# A Nanobody Against a Phage Tail Assembly Protein

The target was a phage tail assembly protein from Piscirickettsiaceae, possibly one domain of it: MAKADERMKNVVLPTPQKIGGEKVESITLRKPFSGELRGLSVLDVVKMQVDTLATLMPRITTPSITPEEFATLEPENLAELSMEIAGFFTGEKSRKT

The starting nanobody, numbered sequentially along the chain: QVQLVESGGGLVQAGGSLRLSCAASGRTLSILVMGWFRQAPGKEREFVAAIVWTDGRTYYADSVKGRFTISRDNAKNTVYLQMNSLKPEDTAVYYCAADNYLRYDLTEDNFDYWGQGTQVTVSS

This is the structural model for those sequences.
Amino acid sequence: MAKADERMKNVVLPTPQKIGGEKVESITLRKPFSGELRGLSVLDVVKMQVDTLATLMPRITTPSITPEEFATLEPENLAELSMEIAGFFTGEKSRKT
Amino acid sequence: QVQLVESGGGLVQAGGSLRLSCAASGRTLSILVMGWFRQAPGKEREFVAAIVWTDGRTYYADSVKGRFTISRDNAKNTVYLQMNSLKPEDTAVYYCAADNYLRYDLTEDNFDYWGQGTQVTVSS
Repeated sequence: MAKADERMKNVVLPTPQKIGGEKVESITLRKPFSGELRGLSVLDVVKMQVDTLATLMPRITTPSITPEEFATLEPENLAELSMEIAGFFTGEKSRKT
Repeated sequence: QVQLVESGGGLVQAGGSLRLSCAASGRTLSILVMGWFRQAPGKEREFVAAIVWTDGRTYYADSVKGRFTISRDNAKNTVYLQMNSLKPEDTAVYYCAADNYLRYDLTEDNFDYWGQGTQVTVSS
């Protein structure tokens, strides 16, 4: 059975937004490894604590969402990205639901 | 909604080559991974190859490594499967598949979008 070496999601933004000088309609999220979580509480990530997400997102988004861009994320984009990030921590269940 | 359309199947002698194409249309912004599965008569559908749309990394089943190459053409929203050194065991219906999520296990349950399939028959 073939296996991928990484888990990733392509998240379509509810509202396209300027990241890295370009208006983007989607952001690719990478499942963080322990190194990217260094200095952060895993519980705070799962609870979607905003200060914690502001630190984590630049590390795992493509294009990278800078801290300045994070501060101006539309609320619906922040909510969508945060929810998908938290989902990495609840195990990989079927997407059939 | 994503629609996938395969082409390029046919009859070929062992040792020959075929190139399959899969064109994606519709809401293609959501796609992160595209690939190919195959199903021989009386067998379960099995993974063949996949390519990550955004960075081009590839994955192959062990049975096809070194013989098959997956590639993509961004301008055409199309992925290709170049099949070389074909064997009778490669005879199957080949299905294009796509998903917005790259999971560790590359199984049919992890792909939401499917083409109708194209028959490849390799004669001895």

The structures and the outcomes below were all computed, not measured; no effect described here has been tested at the bench.

## Leucine 29 to arginine

The first design, leucine 29 to arginine, probably stayed level with the parent sequence in affinity, and it was not carried forward. Residue 29 lies in CDR1, where the leucine's backbone hydrogen-bonded to target Asn10 and its side chain packed against target Glu25. Arginine kept both contacts and added a salt bridge to Glu25. Nearby, the backbone of Ser30 gained a bond to Asn10, and Asp112 packed on Lys96. The contacts do not show why these additions brought no predicted gain; the cost of stripping water from the charges may have offset them.

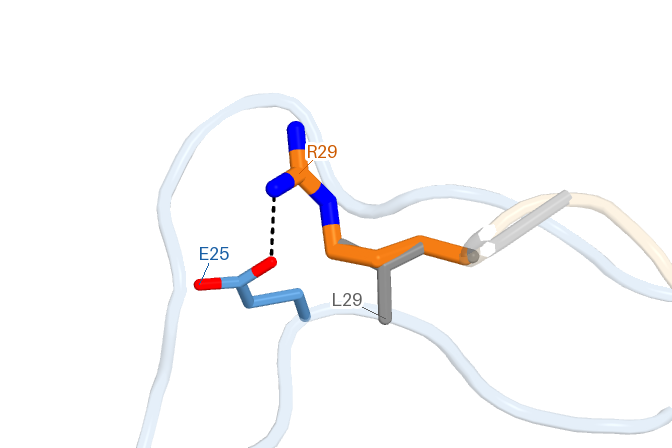
Leucine 29 to arginine beside target Glu25, with the old side chain in gray, the new one in orange and the target in blue. These views use one predicted model apiece and draw its polar contacts as dashes; some don't hold up in repeat predictions, and the text doesn't count them.

## Leucine 29 to isoleucine, leucine 102 to phenylalanine

This design joined leucine 29 to isoleucine with leucine 102 to phenylalanine, and was predicted to bind far more weakly than the parent sequence, which stood. Leu102, in CDR3, had packed on target Ala4 and Met8 while its backbone paired with that of Met8. The model could place neither new residue reliably. Phenylalanine is bulkier and more rigid than leucine, which may not have suited the space beside Ala4 and Met8, but the two swaps cannot be separated here.

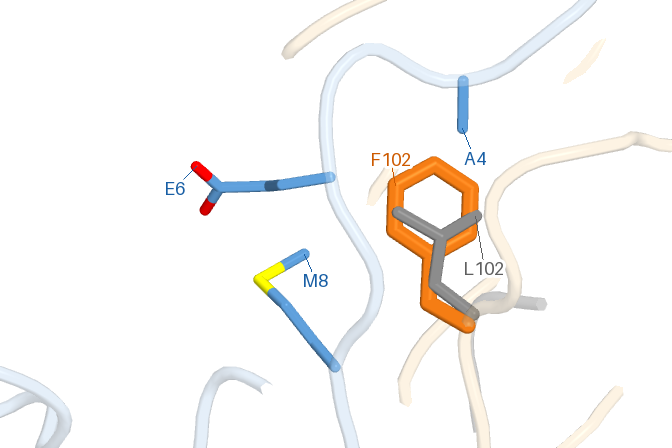
Leucine 102 to phenylalanine, with target Ala4, Glu6 and Met8.

## Leucine 102 to methionine

Against the parent sequence, leucine 102 to methionine alone was predicted to leave a poorer binder, and it was dropped. The leucine's place was the same, against Ala4 and Met8 in the middle of CDR3's contact with the target. Methionine is also hydrophobic and close in size, yet its position could not be modelled with confidence. Its longer, more flexible chain may have filled the space less well than the compact, branched leucine.

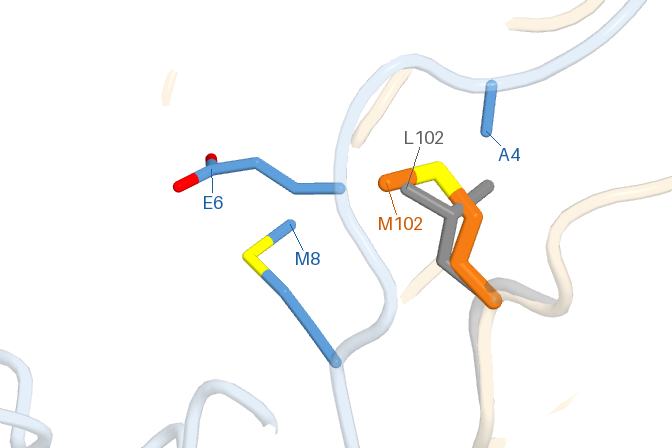
Leucine 102 to methionine, with target Ala4, Glu6 and Met8.

## Tyrosine 59 to glutamate

In this model, tyrosine 59 to glutamate appeared to leave the nanobody much worse at binding the target, and the parent sequence was kept. Tyr59, in CDR2, had packed on target Ala4 and Asp5 and hydrogen-bonded to Asp5. No dependable placement emerged for Glu59. The likely reason is charge: glutamate would bring a negative group towards the negative Asp5 and give up the aromatic ring.

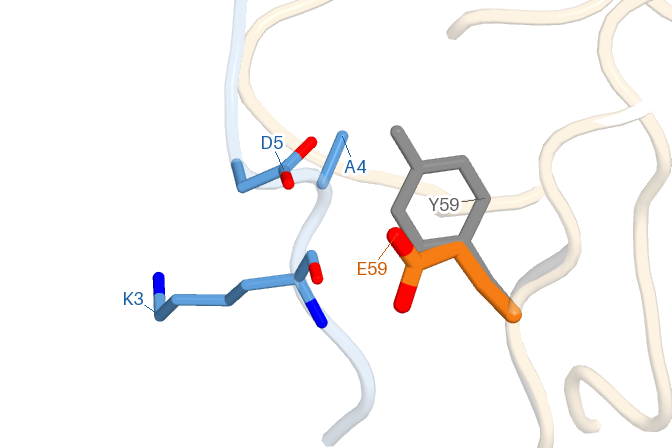
Tyrosine 59 to glutamate, laid onto the earlier design's pose, with target Lys3, Ala4 and Asp5.

## Tyrosine 59 to aspartate, arginine 103 to glutamate

For the design pairing tyrosine 59 to aspartate with arginine 103 to glutamate, the interface was predicted to bind worse, and neither swap was retained. Tyr59 had held its place beside Ala4 and Asp5, while Arg103, in CDR3, had packed on target Glu92 and Arg95. Neither replacement could be placed with any assurance. Both put a negative charge near a negative target residue, so repulsion is a plausible cause, though the share owed to each is unknown.

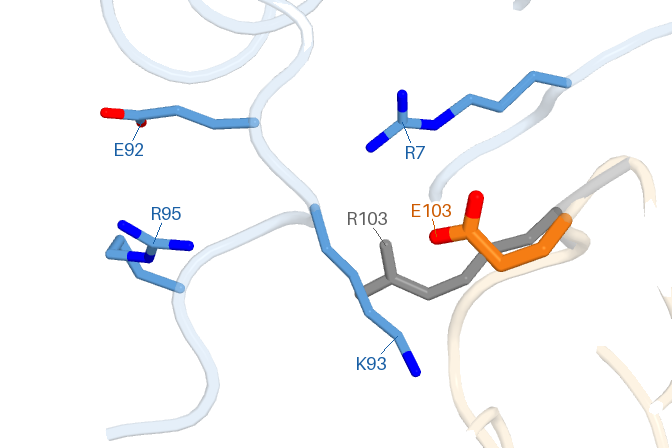
Arginine 103 to glutamate, with target Arg7, Glu92, Lys93 and Arg95.

## Tyrosine 101 to arginine, leucine 102 to arginine

Set against the parent sequence, the design with tyrosine 101 to arginine and leucine 102 to arginine was predicted to be a far weaker binder, and it was set aside. Tyr101, in CDR3, had hydrogen-bonded to target Arg7 and packed on Met8, Lys9 and Arg95; Leu102 had its usual place on Ala4 and Met8. The model settled on no position for either arginine. Two added positive charges would meet a target surface already rich in lysine and arginine, which probably counted against the pair.

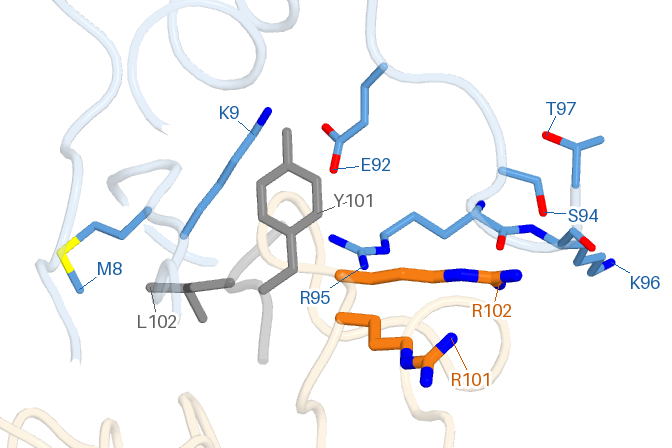
Tyrosine 101 and leucine 102, both to arginine, laid onto the earlier design's pose, with target Met8, Lys9, Glu92, Ser94, Arg95, Lys96 and Thr97.

## Aspartate 55 to asparagine, aspartate 105 to serine

The variant with aspartate 55 to asparagine and aspartate 105 to serine probably stayed level with the parent sequence in affinity, and was not adopted. In CDR2, Asp55 had only grazed target Met8, and Asn55 did little more, touching Glu6 and Met8 lightly. In CDR3, Asp105 had formed a salt bridge with target Lys3, which Ser105 reduced to a slight contact. Arg57 also lost its salt bridge to Glu6, and Leu106 its backbone pairing with Ala2. In exchange, Asp99 gained a salt bridge to Arg95, Leu102 packed on Glu6 and Tyr104 on Asp5. These gains may have balanced the losses.

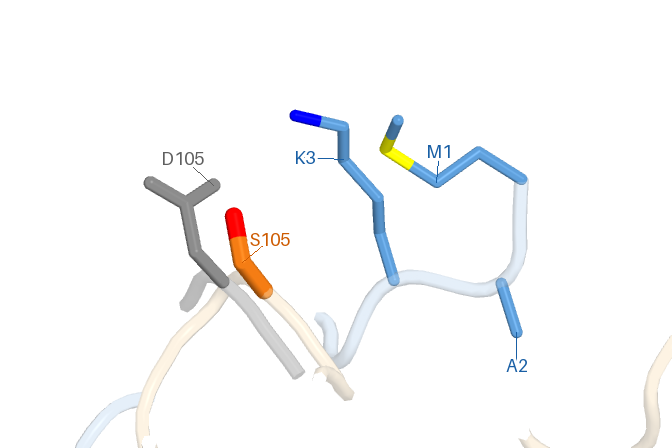
Aspartate 105 to serine, with target Met1, Ala2 and Lys3.

## Serine 30 to threonine, leucine 102 to histidine

Evaluated together, serine 30 to threonine and leucine 102 to histidine were predicted to bind far more weakly than the parent sequence, which remained in place. Ser30, in CDR1, had made only light contact with target Asn10 and Val12, whereas Leu102 packed firmly on Ala4 and Met8. Neither new side chain found a trustworthy position. Histidine's polar ring is a poor substitute for leucine beside Ala4 and Met8, which may explain much of the loss, though threonine's part was not isolated.

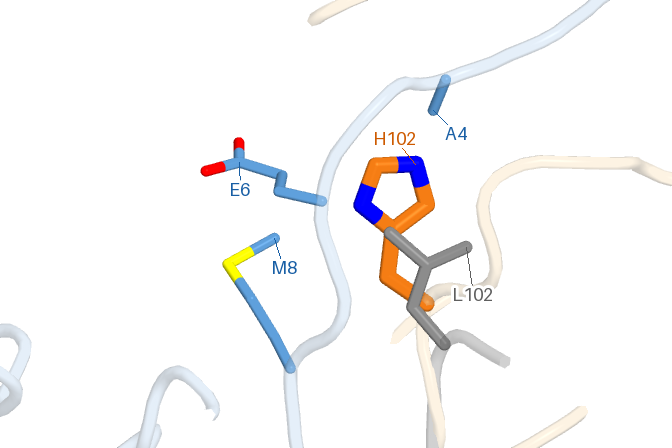
Leucine 102 to histidine, with target Ala4, Glu6 and Met8.

## Arginine 27 to phenylalanine, asparagine 100 to aspartate

Against the parent sequence, arginine 27 to phenylalanine with asparagine 100 to aspartate was predicted to give a better binder, and both swaps were carried forward. Arg27, in CDR1, had no steady contact with the target; Phe27 packed on target Val12. In CDR3, Asp100 preserved the backbone pairing that Asn100 had made with Asn10. The backbone of Ser30 also gained a bond to Asn10. New hydrophobic contact at Val12 is a reasonable explanation, but the pair was judged only as a whole.

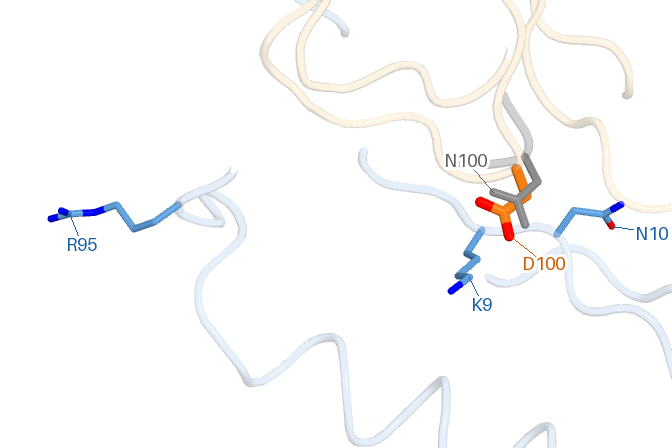
Asparagine 100 to aspartate, with target Lys9, Asn10 and Arg95.

## Serine 30 to tyrosine, tyrosine 101 to proline

In this model, serine 30 to tyrosine with tyrosine 101 to proline appeared to leave the nanobody much worse at binding the target, and the new parent sequence was unchanged. Ser30 had been bonding to Asn10 through its backbone. Tyr101 had hydrogen-bonded to target Arg7 and packed on Arg7, Met8, Lys9 and Phe88. Neither replacement was confidently placed. Proline restricts the backbone and may have disturbed CDR3, while the bulk of Tyr30 may have added to the trouble.

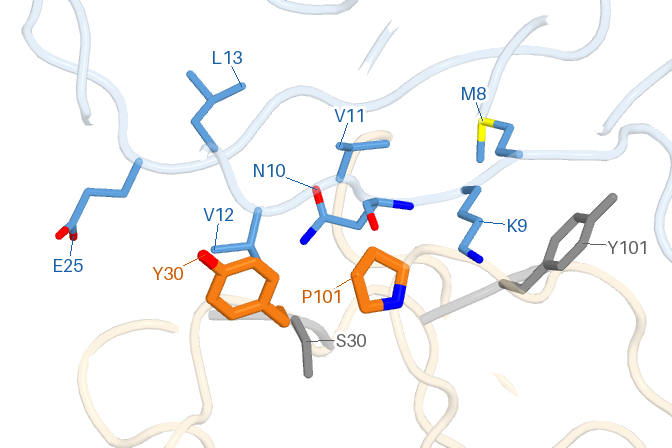
Serine 30 to tyrosine and tyrosine 101 to proline, laid onto the earlier design's pose, with target Met8, Lys9, Asn10, Val11, Val12, Leu13 and Glu25.

## Arginine 103 to tyrosine

For arginine 103 to tyrosine, the interface was predicted to bind worse, and the swap was not kept. Arg103 had packed on target Glu92, and Tyr103 did the same. Around it, Asp100 came to pack on Lys9, but Tyr101 lost Met8 and Tyr104 lost Glu92. Asp105 also moved away from the like-charged Glu92. In this parent sequence, losing a positive charge beside Glu92 may have mattered.

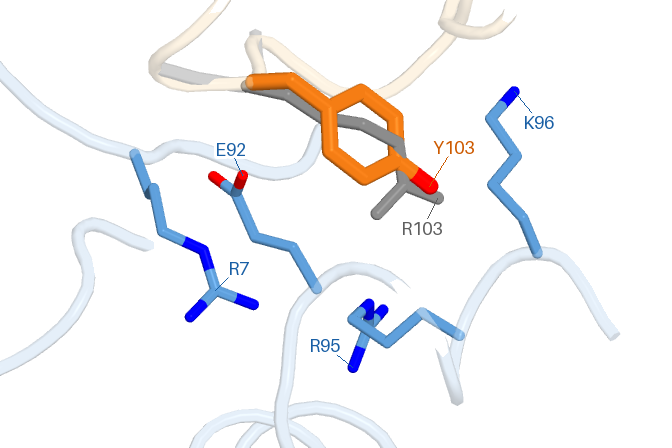
Arginine 103 to tyrosine, with target Arg7, Glu92, Arg95 and Lys96.

## Tyrosine 101 to isoleucine, tyrosine 104 to asparagine

Set against the parent sequence, the design with tyrosine 101 to isoleucine and tyrosine 104 to asparagine was predicted to be a far weaker binder, and was rejected. Tyr101 had its bond to Arg7 and its broad packing. Tyr104, also in CDR3, had packed on target Glu6, Arg7 and Glu92, with backbone bonds to Ala4 and Glu92. The model gave no firm position for either new residue. The loss of two aromatic rings at once is the likeliest cause.

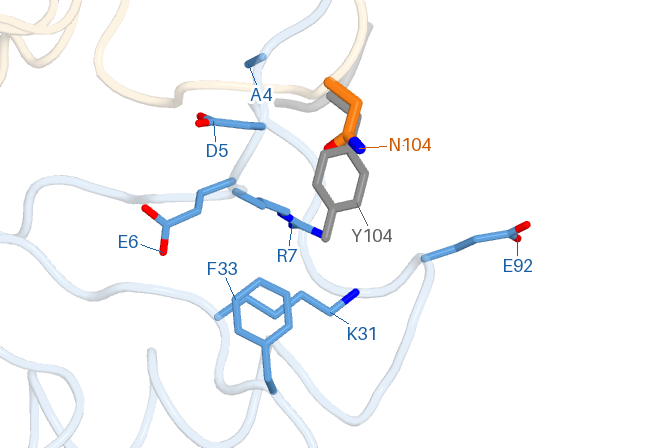
Tyrosine 104 to asparagine, with target Ala4, Asp5, Glu6, Arg7, Lys31, Phe33 and Glu92.

## Valine 52 to alanine, tyrosine 59 to tryptophan

The affinity of the design combining valine 52 to alanine and tyrosine 59 to tryptophan probably sank far below that of the parent sequence, which stood. Val52, in CDR2, had packed on target Met8; Tyr59 had packed on Ala4 and hydrogen-bonded to Asp5. Neither substitute settled convincingly. Alanine offers less surface to Met8, and tryptophan is larger than tyrosine and lacks its hydroxyl, so either change could have contributed.

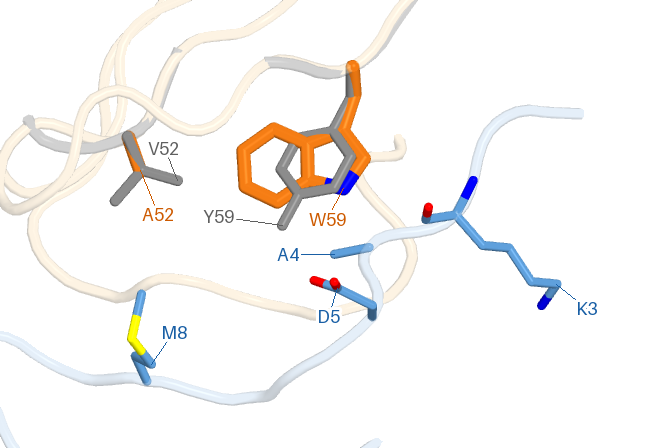
Valine 52 to alanine and tyrosine 59 to tryptophan, laid onto the earlier design's pose, with target Lys3, Ala4, Asp5 and Met8.

## Threonine 54 to isoleucine

Evaluated alone, threonine 54 to isoleucine was predicted to bind more strongly than the parent sequence, and it was carried forward. Thr54, in CDR2, had only brushed target Thr28, while Ile54 packed on both Thr28 and Thr62. Leu32 also reached Thr28, and Tyr59 packed on Asp5 again, although Arg57 lost its packing on Met8 and Tyr104 its packing on Glu92. The larger hydrophobic side chain probably helped by covering more of the target.

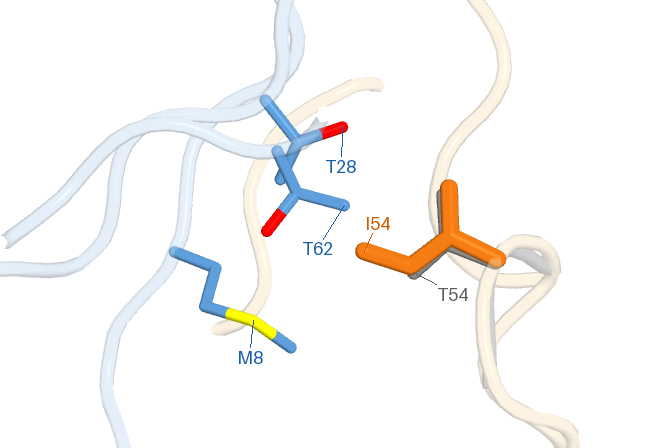
Threonine 54 to isoleucine, with target Met8, Thr28 and Thr62.

## Tryptophan 53 to arginine, tyrosine 101 to alanine

Against the parent sequence, tryptophan 53 to arginine with tyrosine 101 to alanine was predicted to leave a better binder, and both swaps were retained. Trp53, in CDR2, had no steady contact with the target; Arg53 lightly touched Asn10 and Ser26. Tyr101 had hydrogen-bonded to Arg7 and Glu92 and packed on Met8, Lys9 and Phe88, of which Ala101 kept only Lys9. Tyr59 also lost its packing on Asp5. Asp100, however, now packed on Lys9 and formed a salt bridge with it, an attraction of opposite charges that may have repaid the losses.

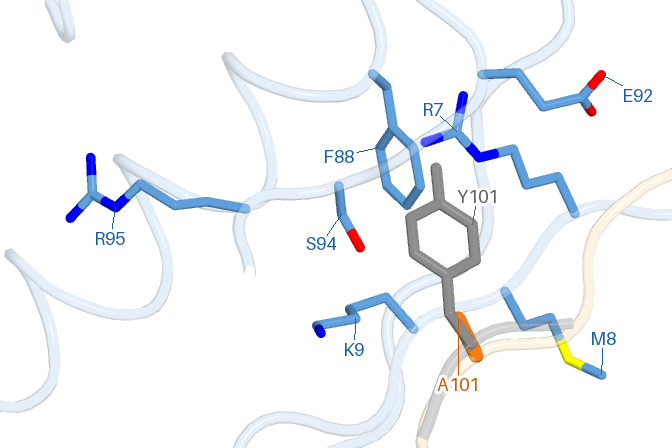
Tyrosine 101 to alanine, with target Arg7, Met8, Lys9, Phe88, Glu92, Ser94 and Arg95.

## Leucine 29 to arginine, arginine 103 to tyrosine

In this model, leucine 29 to arginine with arginine 103 to tyrosine appeared to leave the nanobody better at binding the target, and both entered the parent sequence. Arg29 kept the packing on Val12 and Glu25 and the backbone bond to Asn10, adding a backbone bond to Ser26 and a salt bridge to Glu25. Arg103 had by now been packing on Lys93, near the like-charged Lys96; Tyr103 packed on Arg7, Ser94, Arg95 and Lys96. Ile54 gained Met8, while Leu32 lost Lys9. Relief of the repulsion around residue 103 is a plausible reason, though the two effects were not separated.

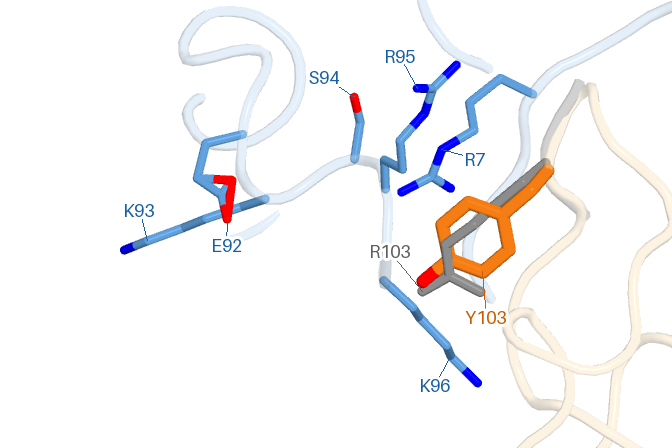
Arginine 103 to tyrosine, with target Arg7, Glu92, Lys93, Ser94, Arg95 and Lys96.

## Tyrosine 104 to tryptophan, asparagine 110 to isoleucine

For the design with tyrosine 104 to tryptophan and asparagine 110 to isoleucine, the interface was predicted to bind worse, and neither swap was adopted. Trp104 kept every contact of Tyr104 and added target Phe33. In CDR3, Asn110's light touch on Lys96 became an equally light one on Arg95. Elsewhere, Asp99 lost its salt bridge to Lys96, Tyr103 its packing on Ser94 and Leu106 its packing on Lys3. Those losses may have outweighed the contact with Phe33.

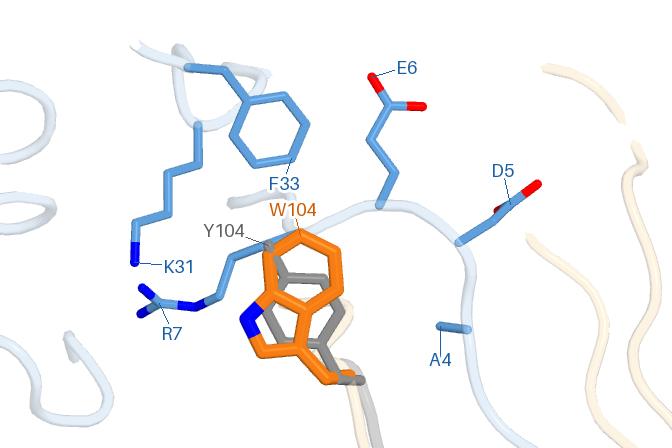
Tyrosine 104 to tryptophan, with target Ala4, Asp5, Glu6, Arg7, Lys31 and Phe33.

## Valine 52 to phenylalanine, asparagine 110 to tyrosine

Set against the parent sequence, the design with valine 52 to phenylalanine and asparagine 110 to tyrosine was predicted to be a far weaker binder, and was discarded. Both original residues made only light contact, Val52 with Met8 and Asn110 with Lys96. Neither aromatic replacement could be located reliably. The added bulk may have been hard to accommodate, but the contacts do not show which swap did the harm.

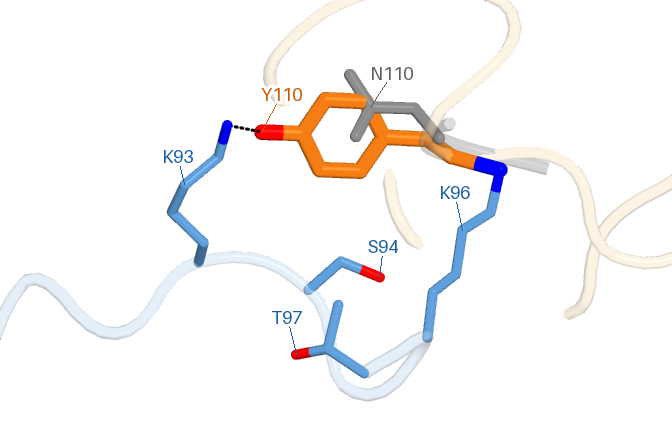
Asparagine 110 to tyrosine, with target Lys93, Ser94, Lys96 and Thr97.

## Tyrosine 59 to histidine, leucine 102 to arginine

The affinity of the design with tyrosine 59 to histidine and leucine 102 to arginine probably sank far below that of the parent sequence, which was kept. Tyr59 had again been packing on Ala4 and Asp5 and bonding to Asp5, with Leu102 against Ala4 and Met8. The model found no secure place for either newcomer. Putting a charged arginine where leucine had met Ala4 and Met8 probably hurt, with the effect of histidine left unresolved.

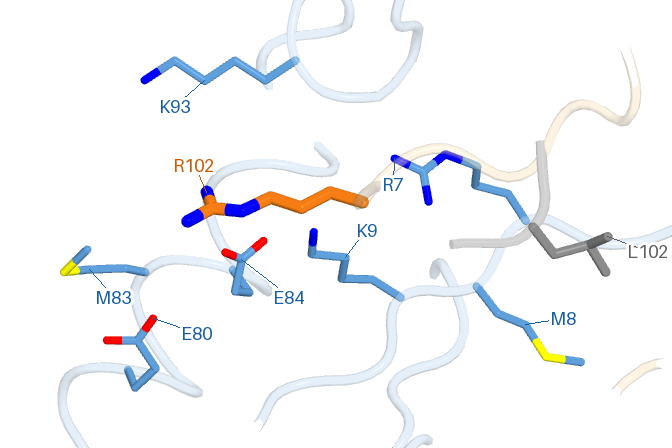
Leucine 102 to arginine, laid onto the earlier design's pose, with target Arg7, Met8, Lys9, Glu80, Met83, Glu84 and Lys93.

## The sequence that emerged

The best design overall was the one completed by Arg29 and Tyr103, which also carried Phe27, Arg53, Ile54, Asp100 and Ala101. It was predicted to bind far better than the starting nanobody: QVQLVESGGGLVQAGGSLRLSCAASGFTRSILVMGWFRQAPGKEREFVAAIVRIDGRTYYADSVKGRFTISRDNAKNTVYLQMNSLKPEDTAVYYCAADDALYYDLTEDNFDYWGQGTQVTVSS

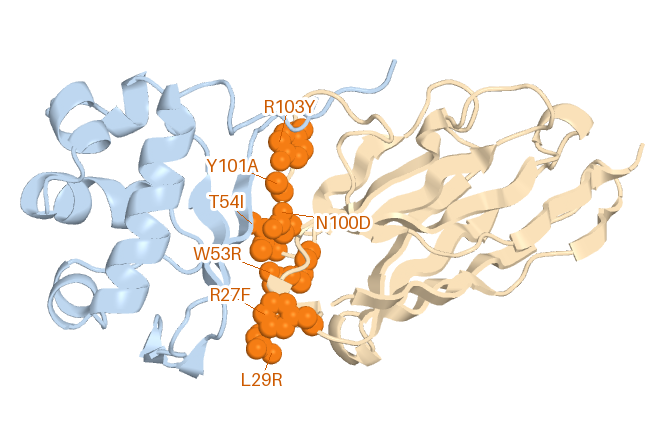
The whole complex, with the target in pale blue, the nanobody in pale orange and the side chains that differ from the start as orange spheres.

## What this target wants from a binder

The predictions favor a compact hydrophobic residue at the centre of CDR3. Leu102 met Ala4 and Met8, and every replacement tried there fared worse, methionine even on its own. They also favor tyrosine at 59, beside Ala4 and Asp5: glutamate alone was strongly disfavored, and aspartate, tryptophan and histidine failed in company. Tyr104 likewise appears worth keeping, though its replacements were tested only alongside other swaps.

At the edges, added hydrophobic cover looked useful. Ile54 on Thr28 and Thr62 has the clearest support, while Phe27 on Val12 was credited only jointly with Asp100.

Charge is best matched locally. In the best model, Arg57 faced Asp5 and Glu6, Arg29 faced Glu25, and Asp99, Asp100, Asp105 and Asp112 faced the target's lysines. Such pairs were no guarantee: Arg29 alone brought no gain, and the design lacking Asp105's salt bridge held level.

Context mattered as well. Tyr103 was unfavorable in one parent sequence and part of an improvement in a later one, and position 101 accepted alanine alongside Arg53 after arginine, proline and isoleucine had failed in other pairs. The predictions advise against negative charge near Asp5, charged or polar replacements for Leu102, and, more tentatively, changes at Val52 or added bulk at Ser30 and Asn110.